Mutating a minibinder against a MOSC domain-containing protein

The target, a MOSC domain-containing protein from Chloroflexota, posed a problem of mixed chemistry. Its site consisted largely of loops, with charged side chains interspersed among aromatic and aliphatic ones. A helical, 84-residue minibinder had to cover nonpolar surface there without stranding charges away from water. All structures and changes in binding described here were computed, not measured.

Target sequence: MPQIRSLAVNTGKQKEMKYEQKIKLIEHFGIEGDRFSKYNDSRQIMMVDGKLYDLHNLKKGVLRENILIDDLDINSLNEGQIISVNNSIQLKVTLVKDACASISYNDPDVIKKLQGNMYAFVTPLETGYISINDEIEIL

Starting binder: MTEELREILEDLKDFIEENDFTGVERAADSLRDRIRANGRNRRIRRQLIREIKRVMRELRRNGSMTPSSRRIFESLLRLLRSMD

Predicted structure:
Amino acid sequence: MPQIRSLAVNTGKQKEMKYEQKIKLIEHFGIEGDRFSKYNDSRQIMMVDGKLYDLHNLKKGVLRENILIDDLDINSLNEGQIISVNNSIQLKVTLVKDACASISYNDPDVIKKLQGNMYAFVTPLETGYISINDEIEIL
Amino acid sequence: MTEELREILEDLKDFIEENDFTGVERAADSLRDRIRANGRNRRIRRQLIREIKRVMRELRRNGSMTPSSRRIFESLLRLLRSMD
Repeated sequence: MPQIRSLAVNTGKQKEMKYEQKIKLIEHFGIEGDRFSKYNDSRQIMMVDGKLYDLHNLKKGVLRENILIDDLDINSLNEGQIISVNNSIQLKVTLVKDACASISYNDPDVIKKLQGNMYAFVTPLETGYISINDEIEIL
Repeated sequence: MTEELREILEDLKDFIEENDFTGVERAADSLRDRIRANGRNRRIRRQLIREIKRVMRELRRNGSMTPSSRRIFESLLRLLRSMD
């Protein structure tokens, strides 16, 4: 069953992601308190497949994602798809991007592990809260 | 130069100093998108080039510039110059 494994906010000042049980989403803006929240941007909220951490034994937070998801194939998502969280808050997929972000920093071990995998970015279509273990559905 | 562009550039600088790899990519890509959308404005383009060069100098001065981050800034400068 697709569900939220973890939620994290990037404040930037501490260099570590701030993990929360529940976060507030602001319609078309992003996560309240996150450095990437801004209107008219396609990279507001970053979603990552939890399998990347499991299969490659990655250190918690190394990918800097906001939403870590279980049982959802991120590689199958397309721009414009609508995701429902807890049959309540809707998110729109704004971008699906190759995990080649690591090319800029040349860590060969991480680069190899990320090959063939995508990140997804979403924007909230409503203001409201989401929590760890909330159920995810692609509509 | 718009406040939004200045904010993104400052975030890029901060992410480089923090060694936040995905933050750098997210900020750099956002900046690229805005450059493509606004880069035809000659005044904005010139101001952004000056600010990018200032940020690069600051990162070199404090020891945070890497070959990878230098390549990102050089790519942004090439994009801006290609819009003349």

Each variant was built on the baseline, the best design up to that point, and compared with it.

1. The first variant combined D20E, E25K and S30D. Binder Asp20 and Glu25 had formed salt bridges with target Arg64 and Lys97, respectively, and Ser30 had hydrogen-bonded to target Asp41. Engineered into the baseline, the mutations loosened predicted binding. No reliable pose emerged, but placing like charges opposite Lys97 and Asp41 may have caused repulsion.

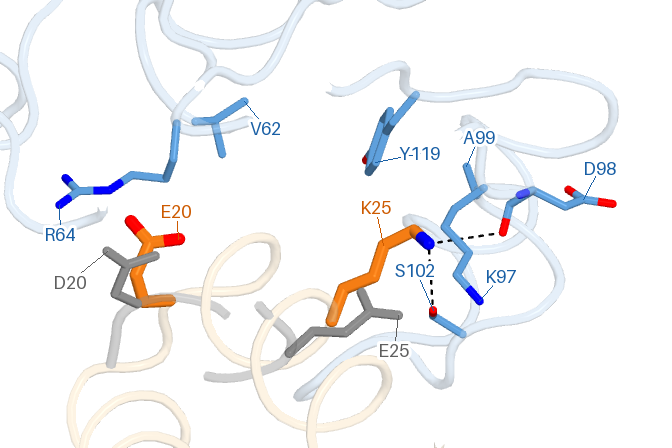
E25K and D20E near target Arg64 and Lys97, with old side chains gray, new ones orange and target residues blue. Each close-up shows one of several predicted models, with close polar atoms joined by dashes; some don't hold up in repeat predictions, and the text doesn't count them.

2. G23E and E25D altered the binder's second helix, where Gly23 had grazed target Phe36 and Glu25 had lain against target Lys97 and Ala101. The prediction was that they weakened binding. The binder's placement became uncertain. Aspartate may have had too little reach, or the added glutamate may have suited the aromatic neighborhood poorly.

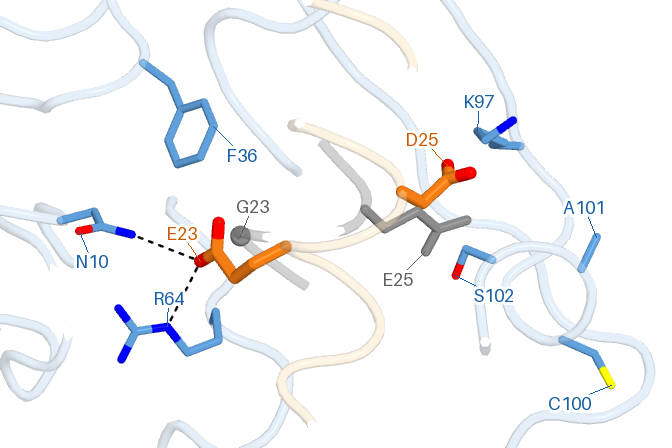
E25D and G23E with target Phe36, Lys97 and Ala101.

3. Next came N19V, F21I and R26Y. Binder Asn19 had brushed target Tyr105, and Phe21 had rested on it. Arg26 had contacted target Phe36, Met46 and Phe121 while hydrogen-bonding to the backbone of Arg43 and Gln44. In the model, this variant engaged the target less strongly than the baseline did. Its pose was unresolved, plausibly because tyrosine could not reproduce arginine's hydrogen bonds.

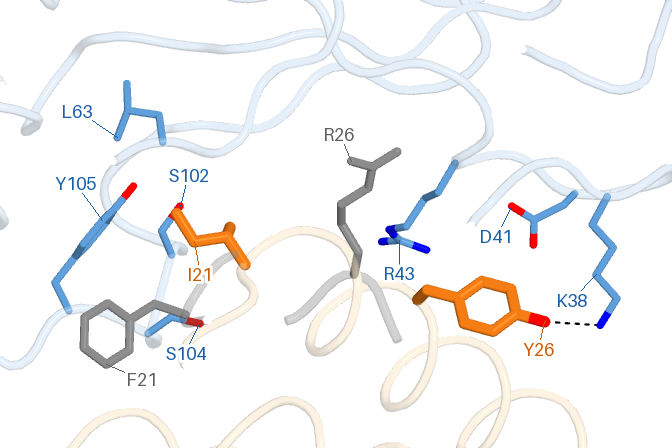
R26Y and F21I with target Arg43, Leu63 and Tyr105.

4. T22V was paired with D33R. Binder Thr22 had touched target Leu63 and Arg64, hydrogen-bonding to the Leu63 backbone, and Asp33 had formed a salt bridge with target Arg43. After these mutations, the binder was expected to hold on more loosely. Without a dependable structure, repulsion between the new arginine and Arg43 remained only a likely explanation.

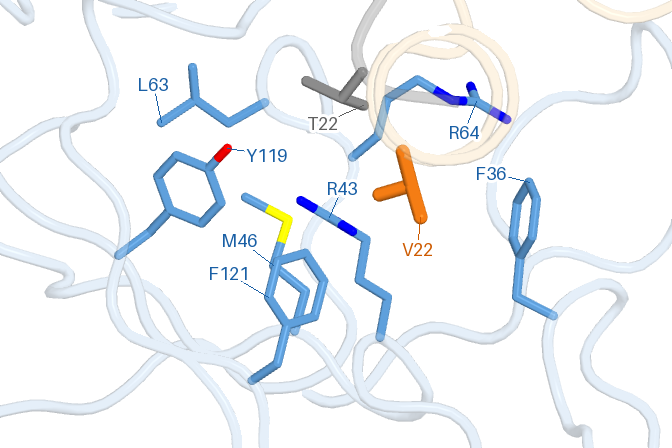
T22V with target Met46, Leu63 and Arg64.

5. G23E returned alongside E25Q, again replacing the glycine beside target Phe36 and the glutamate paired with target Lys97. Introduced into the baseline, they loosened modelled binding. No convincing complex formed in the prediction. Glutamine kept glutamate's length but lost its charge, although G23E could equally have been responsible.

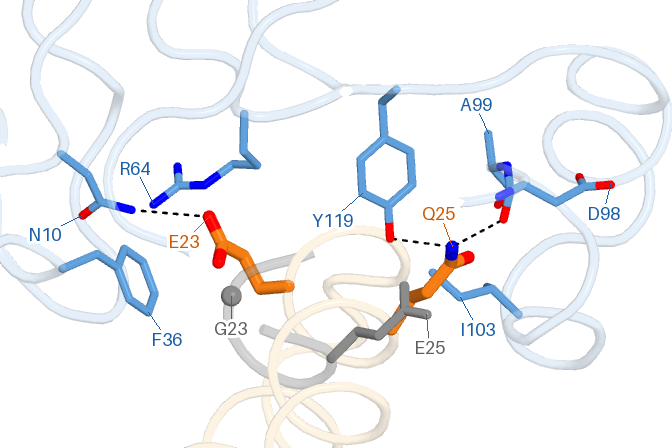
E25Q and G23E with target Phe36, Arg64 and Tyr119.

6. E18K, S30T and R34K changed three polar positions. Binder Glu18 had paired with target Arg35, while Ser30 and Arg34 had both engaged target Asp41, and Arg34 also the Asn40 backbone. The calculation suggested weaker binding. The new contacts could not be established, but reversing the charge facing Arg35 was a plausible cost.

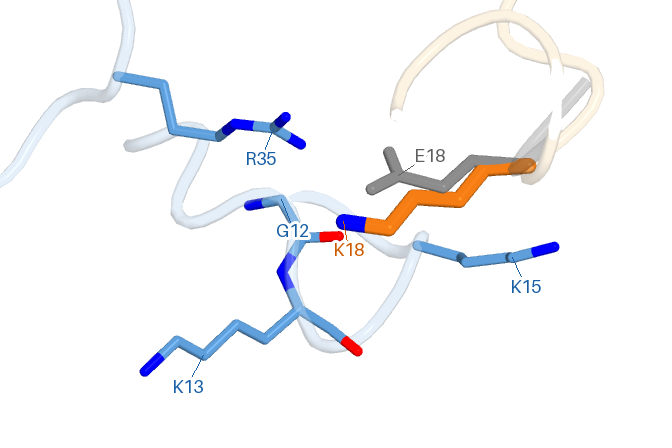
E18K, laid onto the earlier design's pose, with target Lys15 and Arg35.

7. E25Q was then combined with R34Y, replacing the binder's salt-bridge partners for target Lys97 and Asp41. This variant was predicted to engage the target less strongly than the baseline. It had no well-defined pose. Removing charge pairs at both positions together may have been too costly.

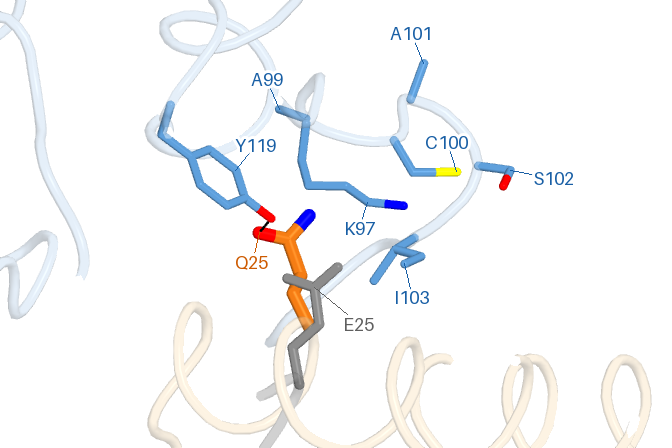
E25Q with target Lys97, Ala101 and Ser102.

8. This variant carried R6L, T22I and D29N. Binder Arg6 had made no lasting target contact, Thr22 had bonded to the target's Leu63 backbone, and Asp29 had touched target Arg43 and paired with Lys97. Afterward, the modelled binder held on more tightly, and it became the baseline. Ile22 packed against target Met46, Leu63 and Arg64, suggesting that added nonpolar contact could repay a lost hydrogen bond. Asn29 stayed against Arg43 without the salt bridge, and Leu6 made no steady contact. Elsewhere, binder Ile8 met target Lys38, and Arg26 exchanged its Met46 contact for packing on target Arg43 and a hydrogen bond to Asn66.

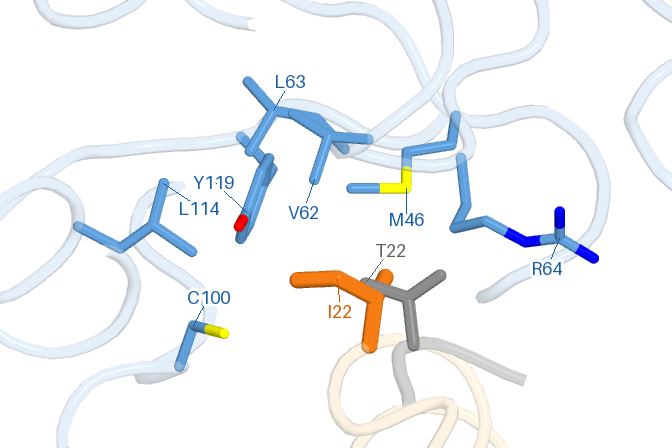
T22I with target Met46, Leu63 and Arg64.

9. D33N and R34M neutralized adjacent binder residues. Asp33 had paired with target Arg43, and Arg34 had bonded to target Asp41 and the backbone of Tyr39 and Asn40. Engineered into the baseline, the mutations greatly loosened predicted binding. No trustworthy pose remained. Asparagine could not form a salt bridge, and methionine's side chain could donate no hydrogen bond, so this polar patch was probably left poorly matched.

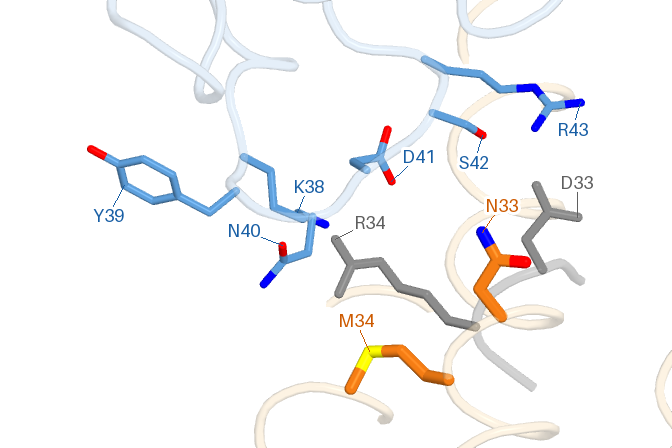
R34M and D33N with target Asn40, Asp41 and Arg43.

10. F15L accompanied R34H. Binder Phe15 had lain against target Arg35 and Phe36, and Arg34 had engaged target Asp41 and the nearby backbone. The prediction was that they strengthened binding greatly, and both were carried forward. Leu15 kept the same partners, His34 hydrogen-bonded to Asp41, and binder Arg26 regained target Met46. Binder Asp11 and Asp14 lost their salt bridges to the target. The smaller side chains may have allowed better seating, but the contacts did not clearly explain so large a gain.

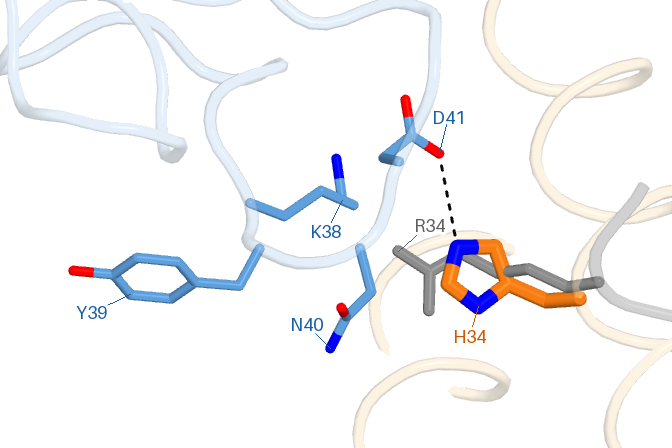
R34H with target Tyr39, Asn40 and Asp41.

11. E18Y, F21L and I22F followed. Binder Glu18 had bonded to target Lys15 and Arg35, Phe21 had touched target Tyr105, and Ile22 had rested on target Leu63 and Arg64. The variant engaged the target less strongly than the baseline in the model. Leu21 and Phe22 kept those partners, whereas Tyr18 packed on target Gln14 and Lys15 and gave up the salt bridge. Binder Asp11 and Asp14 paired with Arg35 again, and Arg26 lost Met46. The bulkier rings may have disturbed the fit.

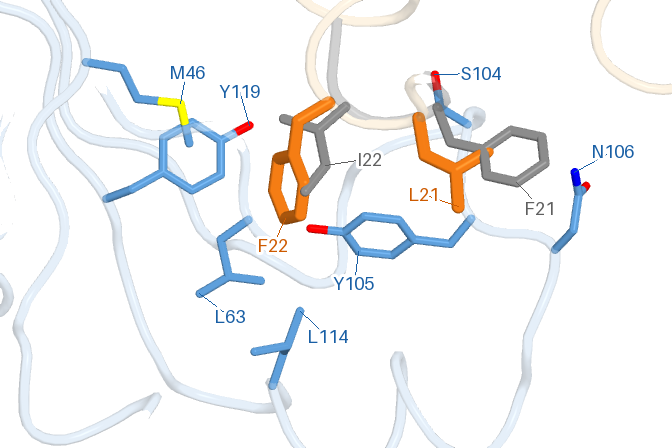
I22F and F21L with target Met46, Leu63 and Tyr105.

12. L15F, a reversion, came with E18D and S30E. Binder Leu15 and Glu18 had both contacted target Arg35, Leu15 also Phe36, and Ser30 had bonded to target Asp41. After these changes, the binder was expected to hold on far more loosely. Its position could not be settled. Glutamate facing Asp41 probably brought repulsion, and the restored ring may have added crowding.

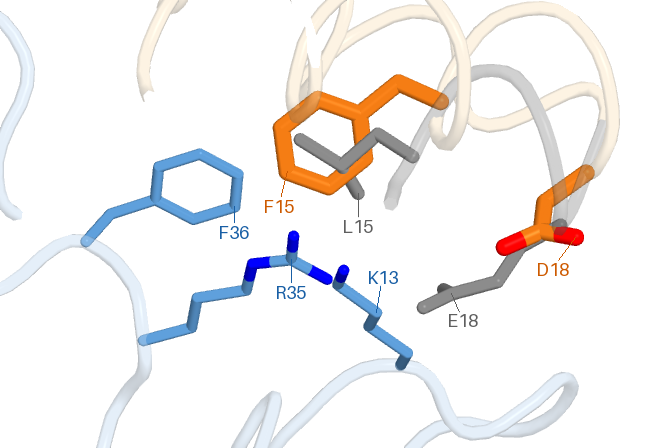
L15F and E18D with target Lys13, Arg35 and Phe36.

13. E3K and A27M replaced binder Glu3, which had no persistent target contact, and Ala27, which had only skimmed target Phe36. Built into the baseline, they tightened predicted binding and were kept. Met27 packed against Phe36, while Lys3 made no steady contact. A flexible nonpolar side chain covering the ring was the likelier explanation, although neither mutation was tested alone.

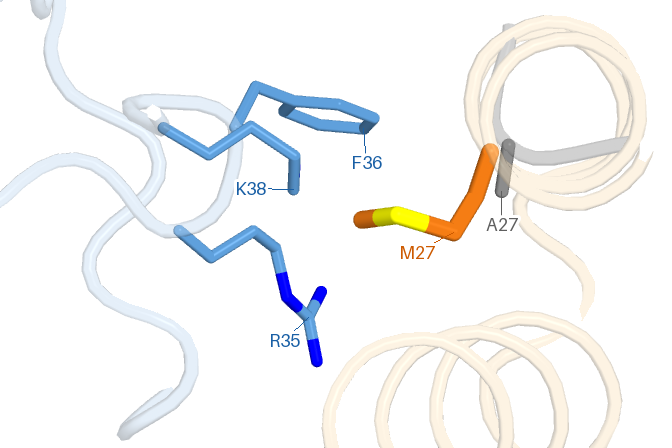
A27M with target Arg35, Phe36 and Lys38.

14. D20N and M27K altered the binder's salt-bridge partner for target Arg64 and its methionine against target Phe36. The calculation indicated weakened binding. Asn20 made only glancing contact with target Asn10 and Arg64. Lys27 still touched Phe36 but brought a positive charge near target Arg35 and Lys38. Either that charge or the lost salt bridge could have been the cause.

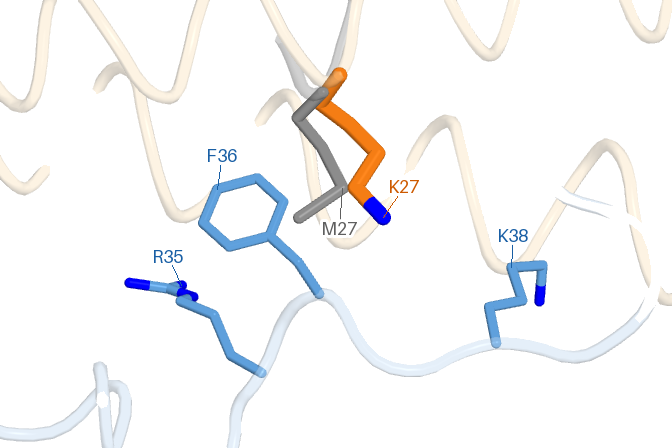
M27K with target Arg35, Phe36 and Lys38.

15. L15Y was joined by R26H. Binder Leu15 had contacted target Arg35 and Phe36. Arg26 had packed on target Phe36, Arg43 and Phe121, bonding to Asn66 and the backbone of Arg43 and Gln44. The variant was predicted to engage the target far less strongly than the baseline. No credible pose was found. Histidine was probably too short to sustain that network, and tyrosine may have been too bulky at position 15.

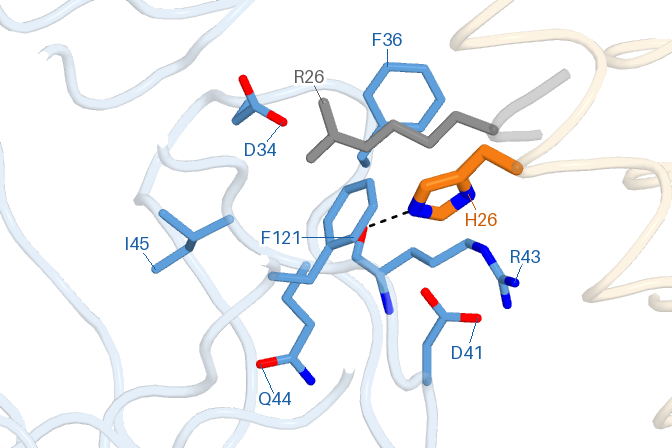
R26H with target Phe36, Arg43, Gln44 and Phe121.

16. I8L, D14E and D33W were introduced together. Binder Ile8 had rested on target Lys38, Asp14 had scarcely reached target Arg35, and Asp33 had paired with target Arg43. The modelled binder then held on far more loosely than the baseline. Leu8 kept its contact, Glu14 and binder Asp11 gained salt bridges to Arg35, and Ile22 reached target Met46. Trp33, however, lay against target Asn40, suggesting that these gains could not offset leaving Arg43 without its acidic partner.

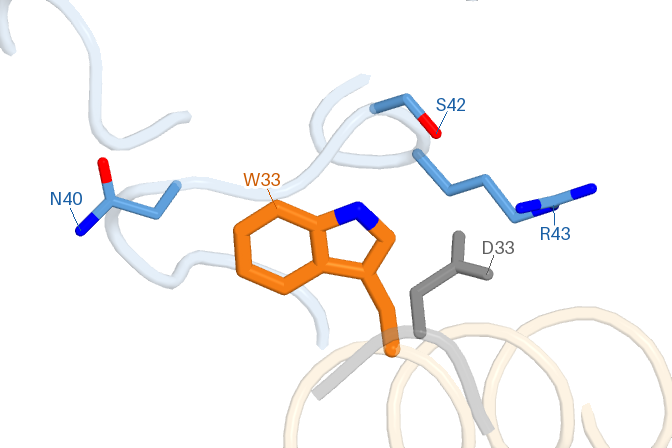
D33W with target Asn40, Ser42 and Arg43.

17. F21W, M27V and N29A replaced binder residues that had, respectively, brushed target Ser104, covered Phe36 and touched Arg43. Engineered into the baseline, they loosened predicted binding. Trp21 packed on Ser104, Ala29 still met Arg43, and binder Glu25 gained a hydrogen bond to target Ser102. Val27 made only slight contact with Phe36, so lost coverage of that ring may have outweighed the additions.

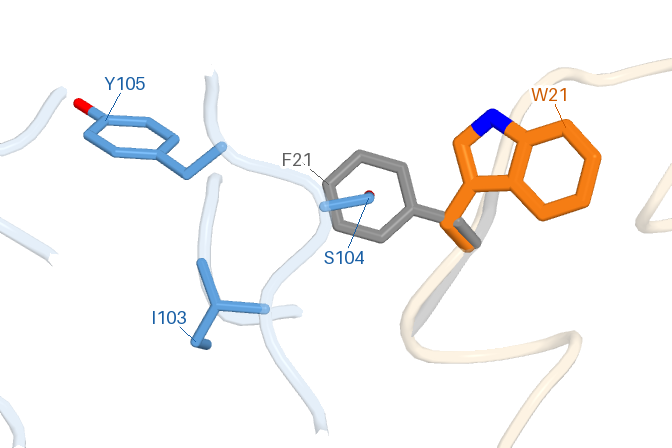
F21W with target Ile103, Ser104 and Tyr105.

The best design overall was variant 13, carrying E3K, R6L, F15L, T22I, A27M, D29N and R34H. Its interface was modelled with confidence, and its predicted binding was far stronger than that of the starting binder.

Final binder: MTKELLEILEDLKDLIEENDFIGVERMANSLRDHIRANGRNRRIRRQLIREIKRVMRELRRNGSMTPSSRRIFESLLRLLRSMD

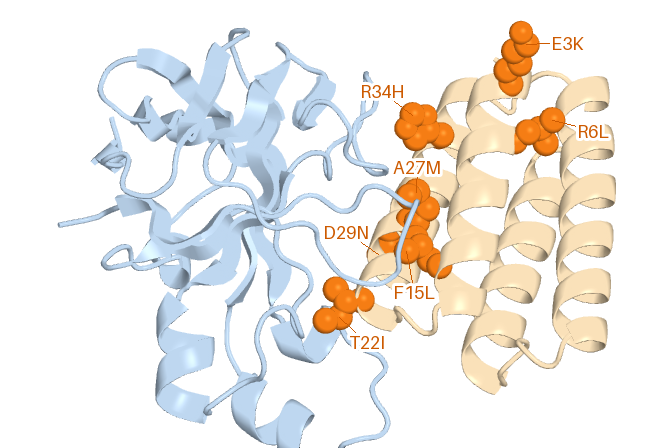
The final complex, with the target pale blue, the binder pale orange and side chains that differ from the start as orange spheres.

Because mutations always came in groups, each positional preference remained an inference. The predictions favored nonaromatic, nonpolar side chains at three binder positions: Leu15 and Met27 against target Phe36, and Ile22 against target Leu63, Arg64 and Ile103. They also favored keeping binder Arg26, whose long side chain combined packing on target Phe36 and Phe121 with hydrogen bonds to the backbone and Asn66.

Around these, the models preferred acidic binder residues at positions 18, 20 and 33, facing target Arg35, Arg64 and Arg43, and the hydrogen-bonding Ser30 and His34 facing target Asp41. Binder Glu25 was best left in place, although it ended against target Ser102 without its original salt bridge. The predictions argued against charge reversals, acids opposite Asp41, aromatic replacements at binder positions 15, 22, 26 and 33, and a short or charged side chain at 27. Extra salt bridges from binder positions 11 and 14 to Arg35 appeared dispensable.